# Shaping a minibinder against a Bacillales ferredoxin

The target is a ferredoxin from Bacillales, a small iron-sulfur protein of the kind that carries electrons. The site is a patch of cysteine-containing loops and adjoining helices with acidic residues nearby, and the binder is a helical protein of 86 residues.

Target sequence: MAKYTMVDKDTCIACGACGAAAPDLFDYDDEGIATAILDDNQGITEIDSDLEDDLLDAEEGCPTESIKVSNEPFHSHVGS

Starting binder: SRRPERFFARMRREERRIAELLRRKFRSPEELTREGIAELFRENGLEPQGPVAAGAAAAVKRVFGDEAVQRFAHAHREYLAEVRAQ

Predicted structure:
Amino acid sequence: MAKYTMVDKDTCIACGACGAAAPDLFDYDDEGIATAILDDNQGITEIDSDLEDDLLDAEEGCPTESIKVSNEPFHSHVGS
Amino acid sequence: SRRPERFFARMRREERRIAELLRRKFRSPEELTREGIAELFRENGLEPQGPVAAGAAAAVKRVFGDEAVQRFAHAHREYLAEVRAQ
Repeated sequence: MAKYTMVDKDTCIACGACGAAAPDLFDYDDEGIATAILDDNQGITEIDSDLEDDLLDAEEGCPTESIKVSNEPFHSHVGS
Repeated sequence: SRRPERFFARMRREERRIAELLRRKFRSPEELTREGIAELFRENGLEPQGPVAAGAAAAVKRVFGDEAVQRFAHAHREYLAEVRAQ
């Protein structure tokens, strides 16, 4: 089953939880806000099945629910 | 740095502490403004990012409910920008 992810940068509080859980999927921009690094937060790249457990840990651990996970690619209207 | 267990243990401890601080400082979620958050964090020496910030978000949810979390997140983002500009 394909999975896609992106960060809602409007609600991310730079807490560091997602990078701790899934360092291969999330890193931080210059202001400490999380970014899904595979596709510059576009949410259109299928996540490797080897990384799905880490992805789900990151989603669960985000206190503001800023890690979005979908079985469909996200819209390209996400502002950068 | 290696294991998320330490992160979440710290977050849960800070959640309990910060929940008490919130109850004493704020009467309603409308007070979760940039200025209110800045004052709360400065007065109590709270780290503005990392597991302390995660604990603060969890505490807001516990004290004021789910809708307040998004208000907190936006106010906290403004506070982070202020801290980083210094």

Every structure and binding outcome here comes from prediction, and none from measurement. Each step mutates the binder and compares it with the reference, the best design so far. Mutations carry forward only when a variant becomes the reference.

## Q49S+G50P+R84E

Binder Q49 rests against target A14, G50 makes backbone hydrogen bonds with target A14 and C15, and R84 touches target E31. Is binding gained or reduced with Q49S+G50P+R84E?

Reduced, by prediction, and no reliable pose emerges. Proline lacks a backbone NH, and glutamate may repel target E31, but neither effect is isolated.

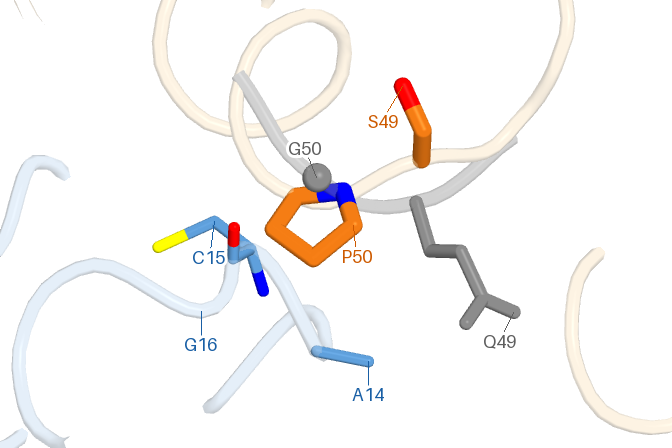
G50P and Q49S laid onto the earlier pose near target A14, C15 and G16, with old side chains gray, new ones orange and target residues blue. In every panel, a dashed line is a polar contact in that particular model; the text goes by what most predictions agree on, which may be fewer bonds.

## R24K

Binder R24, in helix 1, has no lasting contact with the target. What happens to binding with R24K?

Predicted binding stays put. Lysine keeps the charge and is likewise out of contact.

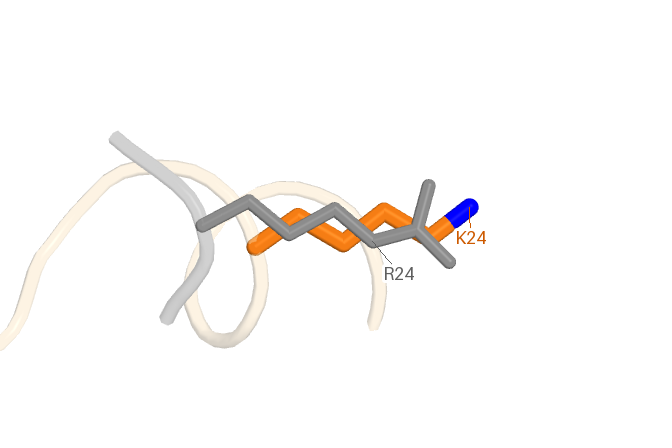
R24K, with no target residue near enough to draw.

## F7L+P51A+A53Y

Binder F7 lies against target C15, G16 and A17, while P51 grazes target C15 and A53 grazes target I13. Would F7L+P51A+A53Y make a stronger or a weaker candidate?

Neither; it seems equivalent in the model. The pose shifts, with L7 meeting target A20 and A51 out of contact. Y53 covers target I13, A14 and C15 and hydrogen-bonds to the I13 backbone, perhaps offsetting contacts lost by binder F8 and R77.

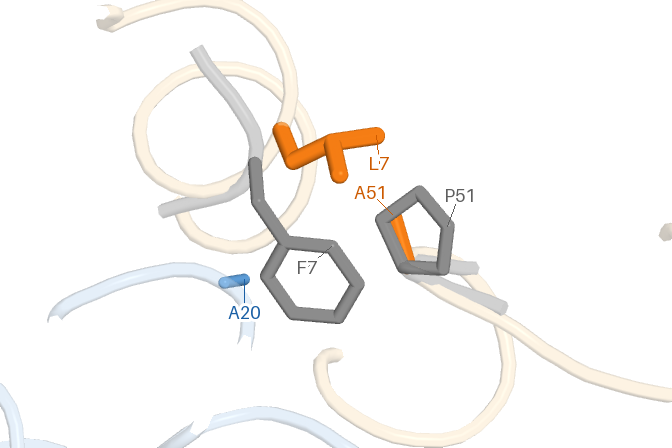
F7L and P51A near target A20, with the old binder laid onto the new pose.

## P4K

Binder P4, early in helix 1, only brushes target A20. What's the verdict on P4K?

Very favourable: predicted binding improves greatly, and this becomes the reference. K4 lies across target A20 and A21 and forms a salt bridge with target D57, while binder M11 gains contact with target P63. Lysine probably suits the spot because its hydrocarbon stem covers the alanines as its charged tip reaches the acid.

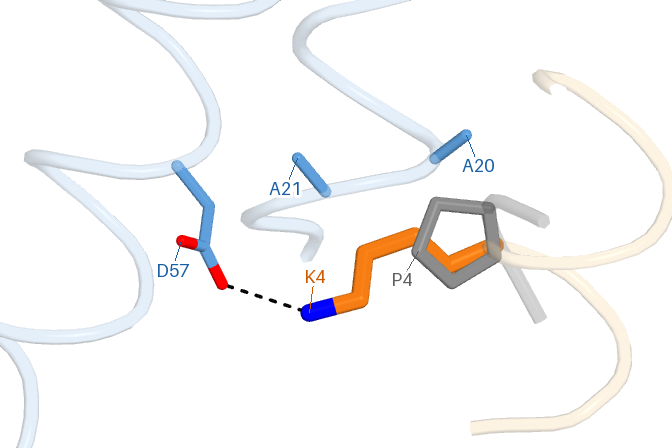
P4K with target A20, A21 and D57.

## K4R

Binder K4 now spans target A20, A21 and D57. Is K4R worth pursuing?

No, it is predicted to bind worse. R4 forms salt bridges with target D54 and D57 and hydrogen-bonds to the A21 backbone, but leaves A20. Binder M11 loses target P63, and G50 loses its bond to target C15, suggesting that the bulkier tip unsettles the wider fit.

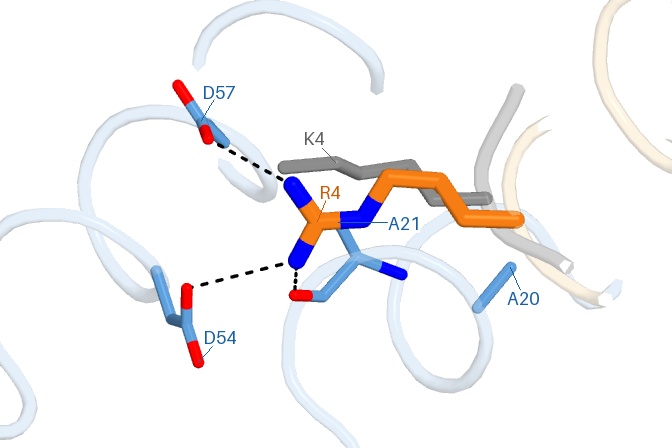
K4R with target A20, A21, D54 and D57.

## R16P+Q49E+V52G

Binder R16 and V52 make no steady target contact, and Q49 rests on target A14. Would you expect R16P+Q49E+V52G to loosen the binder's hold?

Yes, the modelled hold loosens. E49 only skims target A14, and binder G50 loses its bond to that residue. Proline and glycine may also destabilize their helices, though the causes cannot be separated.

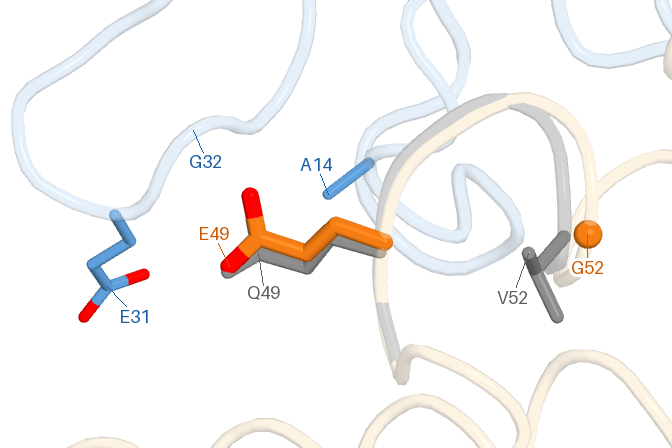
Q49E and V52G with target A14, E31 and G32.

## Q49E+G50D+R77N

Binder Q49 and G50 hold target A14 and C15, while R77 bonds to the target K9 backbone and touches C12 and I33. Is binding gained or reduced with Q49E+G50D+R77N?

Sharply reduced, in the prediction. E49 grazes target A14, and D50 touches target C15 without glycine's backbone bonds. N77 instead bonds to the target C12 backbone and touches I13. The lost loop bonds and added negative charge near an acidic target are plausible causes.

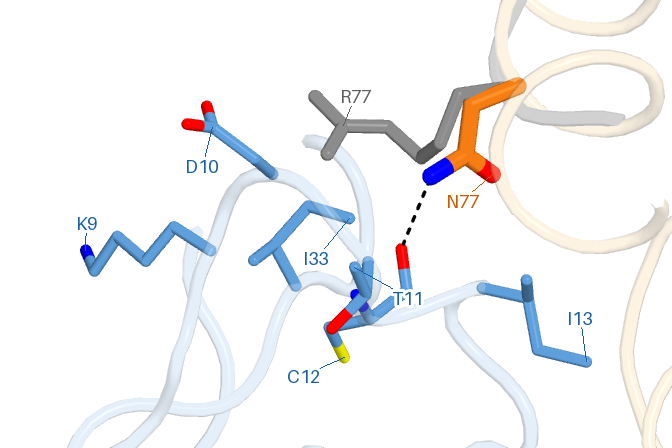
R77N with target K9, D10, T11, C12, I13 and I33.

## A54M

Binder A54, in helix 3, sits against target C15. What happens to binding if A54M is introduced?

Predicted binding falls steeply. M54 touches target C15, A17 and P63, but binder F8 loses target G61 and M11 loses target P63. The larger side chain probably crowds helix 1 away from its contacts.

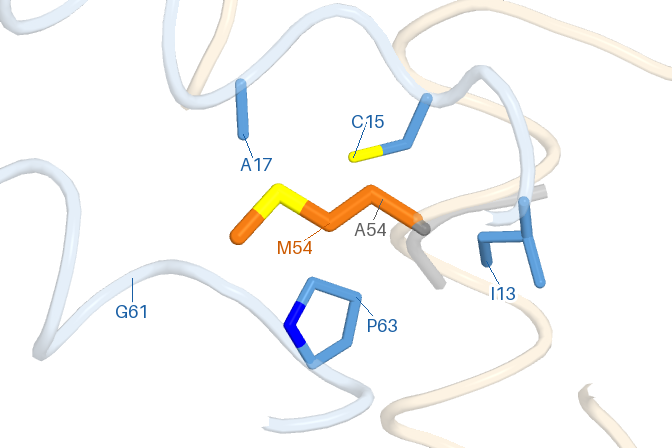
A54M with target I13, C15, A17, G61 and P63.

## K61R+H74R+H76Y

Binder K61 brushes target E65, H74 skims target D10 and T11, and H76 lies on target I13. Would K61R+H74R+H76Y make a stronger or a weaker candidate?

Stronger, the model suggests, and all three mutations enter the reference. R61 hydrogen-bonds to the target P63 backbone, Y76 stays on target I13, and R74 has no steady contact. Binder R77 gains a bond to target D10, while G50 loses its bond to target A14. The new backbone bonds may help, but credit remains shared.

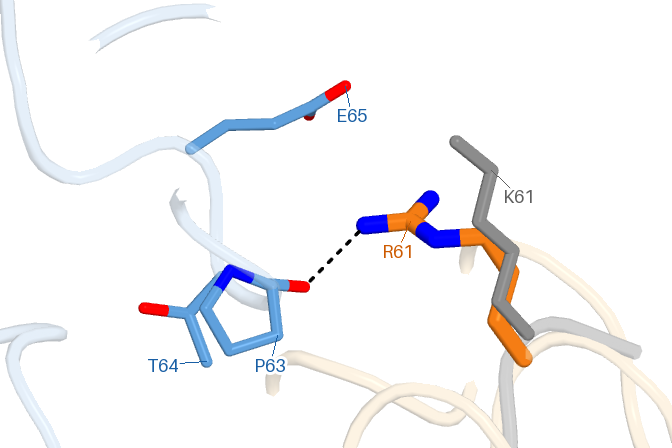
K61R with target P63, T64 and E65.

## F8I+G50S+R61Y

Binder F8 covers target A17, A21 and G61, while G50 and R61 bond to the backbone of target C15 and P63, respectively. What's the verdict on F8I+G50S+R61Y?

Very unfavourable: predicted binding is much weaker, with no dependable pose. Any of these mutations could be responsible, since each alters an established contact.

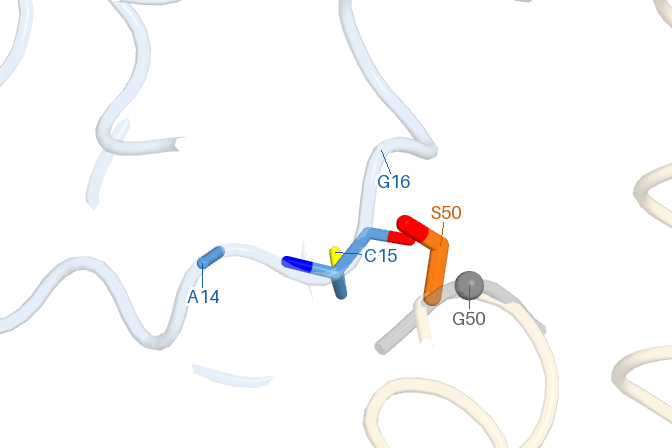
G50S with target A14, C15 and G16.

## F7L

Binder F7 now lies over target G16, A17 and A20. Is F7L on its own worth pursuing?

No, it is predicted to bind far worse. L7 keeps only target A17, and binder K4, F8 and M11 each lose packing. A broad ring probably covers this patch of small residues better. The earlier tolerance of leucine came with Y53, A51 and a shifted pose, before K4 was present.

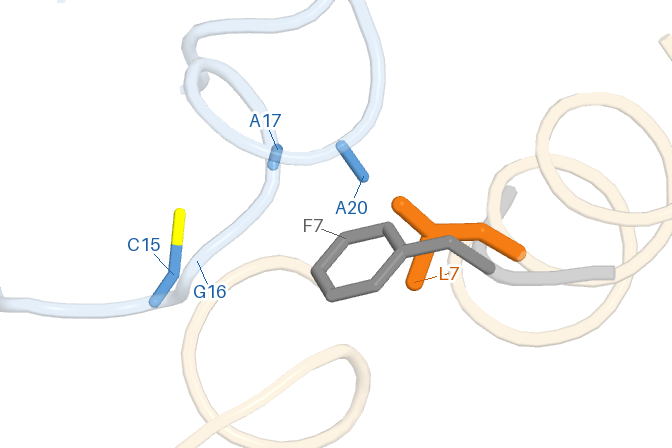
F7L with target C15, G16, A17 and A20.

## R3Q+R61I+F72N

Binder R3 grazes target G19 and A20, R61 bonds to target P63, and F72 brushes target I13. Would you expect R3Q+R61I+F72N to loosen the hold?

Yes, the computed hold loosens greatly. Q3 and N72 make no steady contact, and I61 only skims target P63. Isoleucine's side chain cannot hydrogen-bond, which may explain part of the loss.

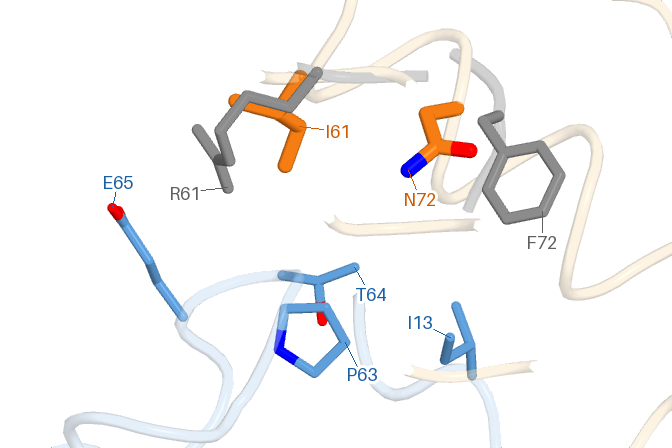
R61I and F72N with target I13, P63, T64 and E65.

## F8L+P51M+R61Y

Binder F8 covers target A17, A21 and G61, P51 grazes target C15, and R61 bonds to target P63. Is binding gained or reduced with F8L+P51M+R61Y?

Greatly reduced, by prediction, and the pose is uncertain. Both variants that replace F8 also carry R61Y, so the ring's importance is plausible but unproven.

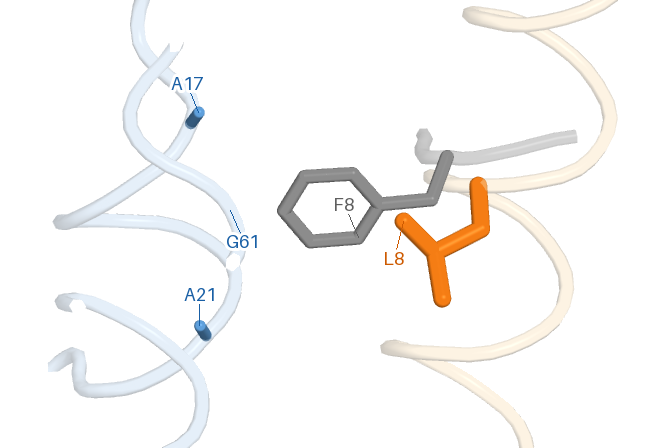
F8L with target A17, A21 and G61.

## G50A+R61E+L80I

Binder G50 bonds to target C15, R61 bonds to target P63, and L80 lightly touches target I13 and A14. What happens to binding with G50A+R61E+L80I?

Predicted binding drops sharply, leaving no trustworthy pose. The loop may need glycine's flexibility, and glutamate may be repelled by target E65, but neither is tested alone.

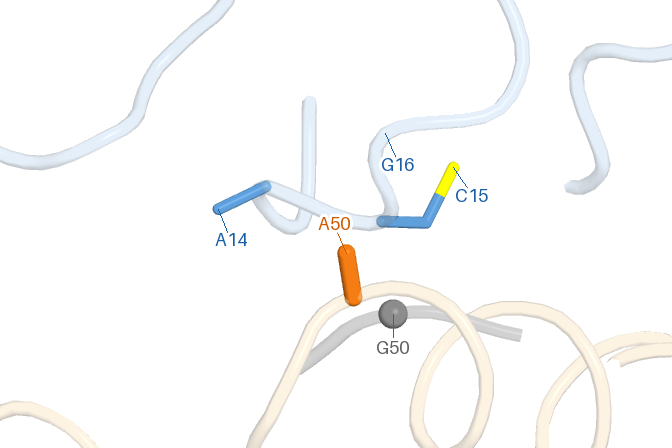
G50A with target A14, C15 and G16.

## R77Q

Binder R77 hydrogen-bonds to the backbone of target K9, D10 and C12 and touches I33. Would R77Q make a stronger or a weaker candidate?

Neither; the prediction is about the same, so R77 stays. Q77 gives up target I33 but keeps those bonds. Reach and hydrogen bonding seem to matter more than charge, consistent with the shorter asparagine missing target K9 earlier.

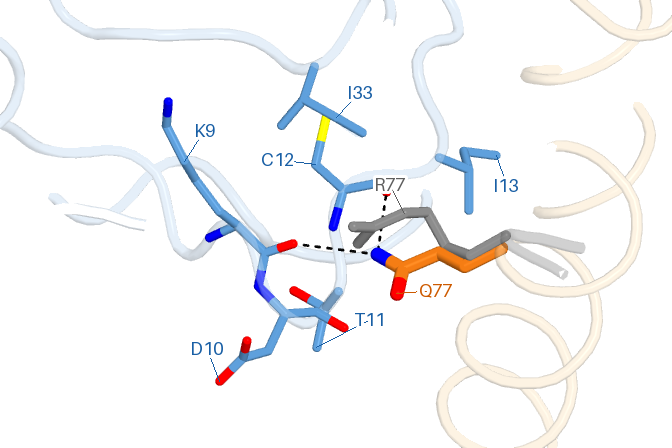
R77Q with target K9, D10, T11, C12, I13 and I33.

## R61Q

Binder R61, in helix 3, bonds to the target P63 backbone. What's the verdict on R61Q?

Unfavourable, with weaker predicted binding. Q61 makes no steady contact. Arginine's long reach and broad hydrogen-bonding tip probably matter here, as none of the other residues tried shows this bond.

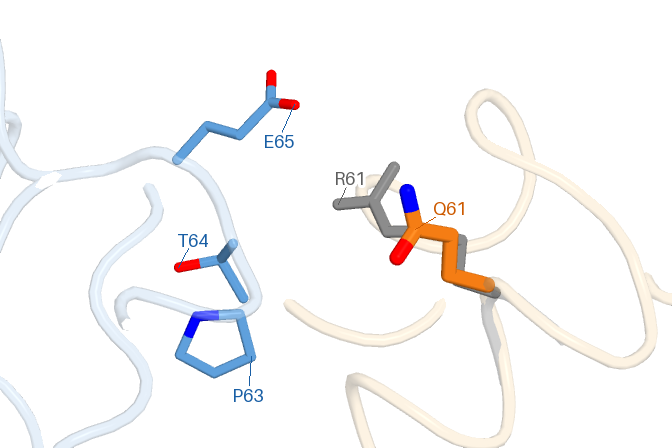
R61Q with target P63, T64 and E65.

## Q70L

Binder Q70, in helix 4, rests on target T11 and bonds to the target T64 backbone. Is Q70L worth pursuing?

Yes, it is predicted to bind better and becomes the reference. L70 keeps target T11 and loses the bond, so the contacts alone do not explain the gain. Leucine may be easier to bury against threonine's methyl group.

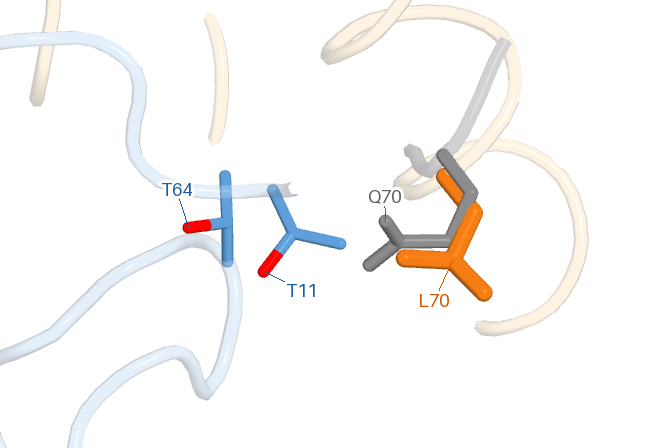
Q70L with target T11 and T64.

## R10Q+R34K+R71Q

Binder R10, R34 and R71 all lack steady target contacts. Would you expect R10Q+R34K+R71Q to loosen the hold?

No, the modelled hold is essentially unchanged. The replacements also stay clear of the target, and the reference stands.

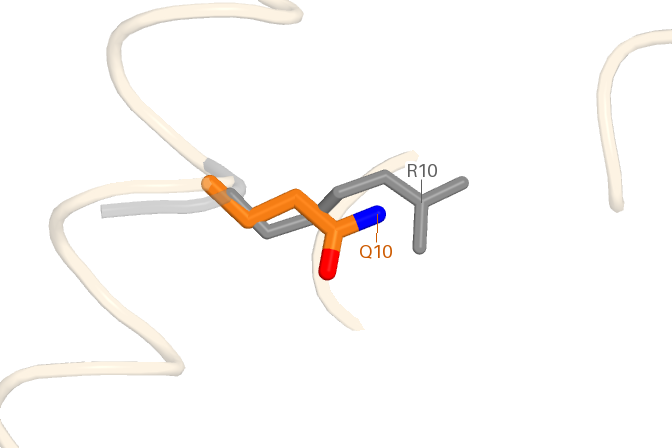
R10Q, with no target residue near enough to draw.

## What this target wants from a binder

The best design carries P4K+K61R+H74R+H76Y+Q70L. It is predicted to bind far better than the start, with a confidently modelled interface.

Final binder: SRRKERFFARMRREERRIAELLRRKFRSPEELTREGIAELFRENGLEPQGPVAAGAAAAVRRVFGDEAVLRFARAYREYLAEVRAQ

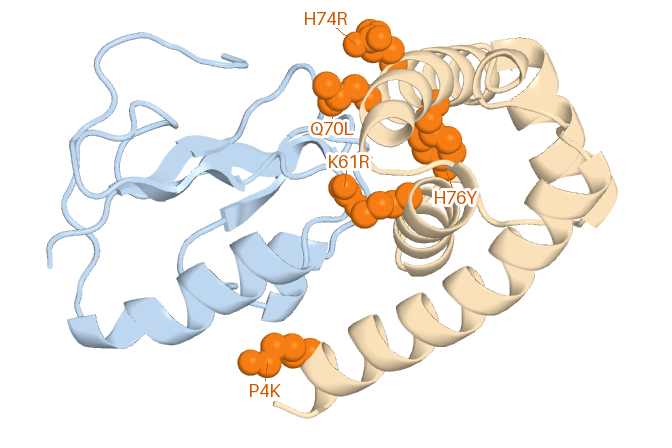
The final complex, with the target pale blue, the binder pale orange and side chains that differ from the start as orange spheres.

In binder helix 1, the predictions favor lysine at position 4, crossing target A20 and A21 to reach D57, and phenylalanine at 7 over the small residues around target A17. F8 extends that cover to target G61, though its role is never isolated.

In the binder's middle, they favor a small residue at 54 against target C15 and arginine at 61 for the target P63 backbone. Glycine looks safest at 50, where it bonds to target C15, although it is only ever replaced alongside other mutations.

In binder helix 4, they favor leucine at 70 on target T11 and a long hydrogen-bond donor, arginine or glutamine, at 77 for the backbone of target K9, D10 and C12. Y76 covers target I13, with no separate evidence of benefit.

The predictions argue against bulk at binder position 54, trading away the ring at 7 and, less certainly, adding acids at the interface or helix breakers within helices. Mild swaps away from the site change little, and extra contacts can be a poor bargain when neighbouring residues lose theirs.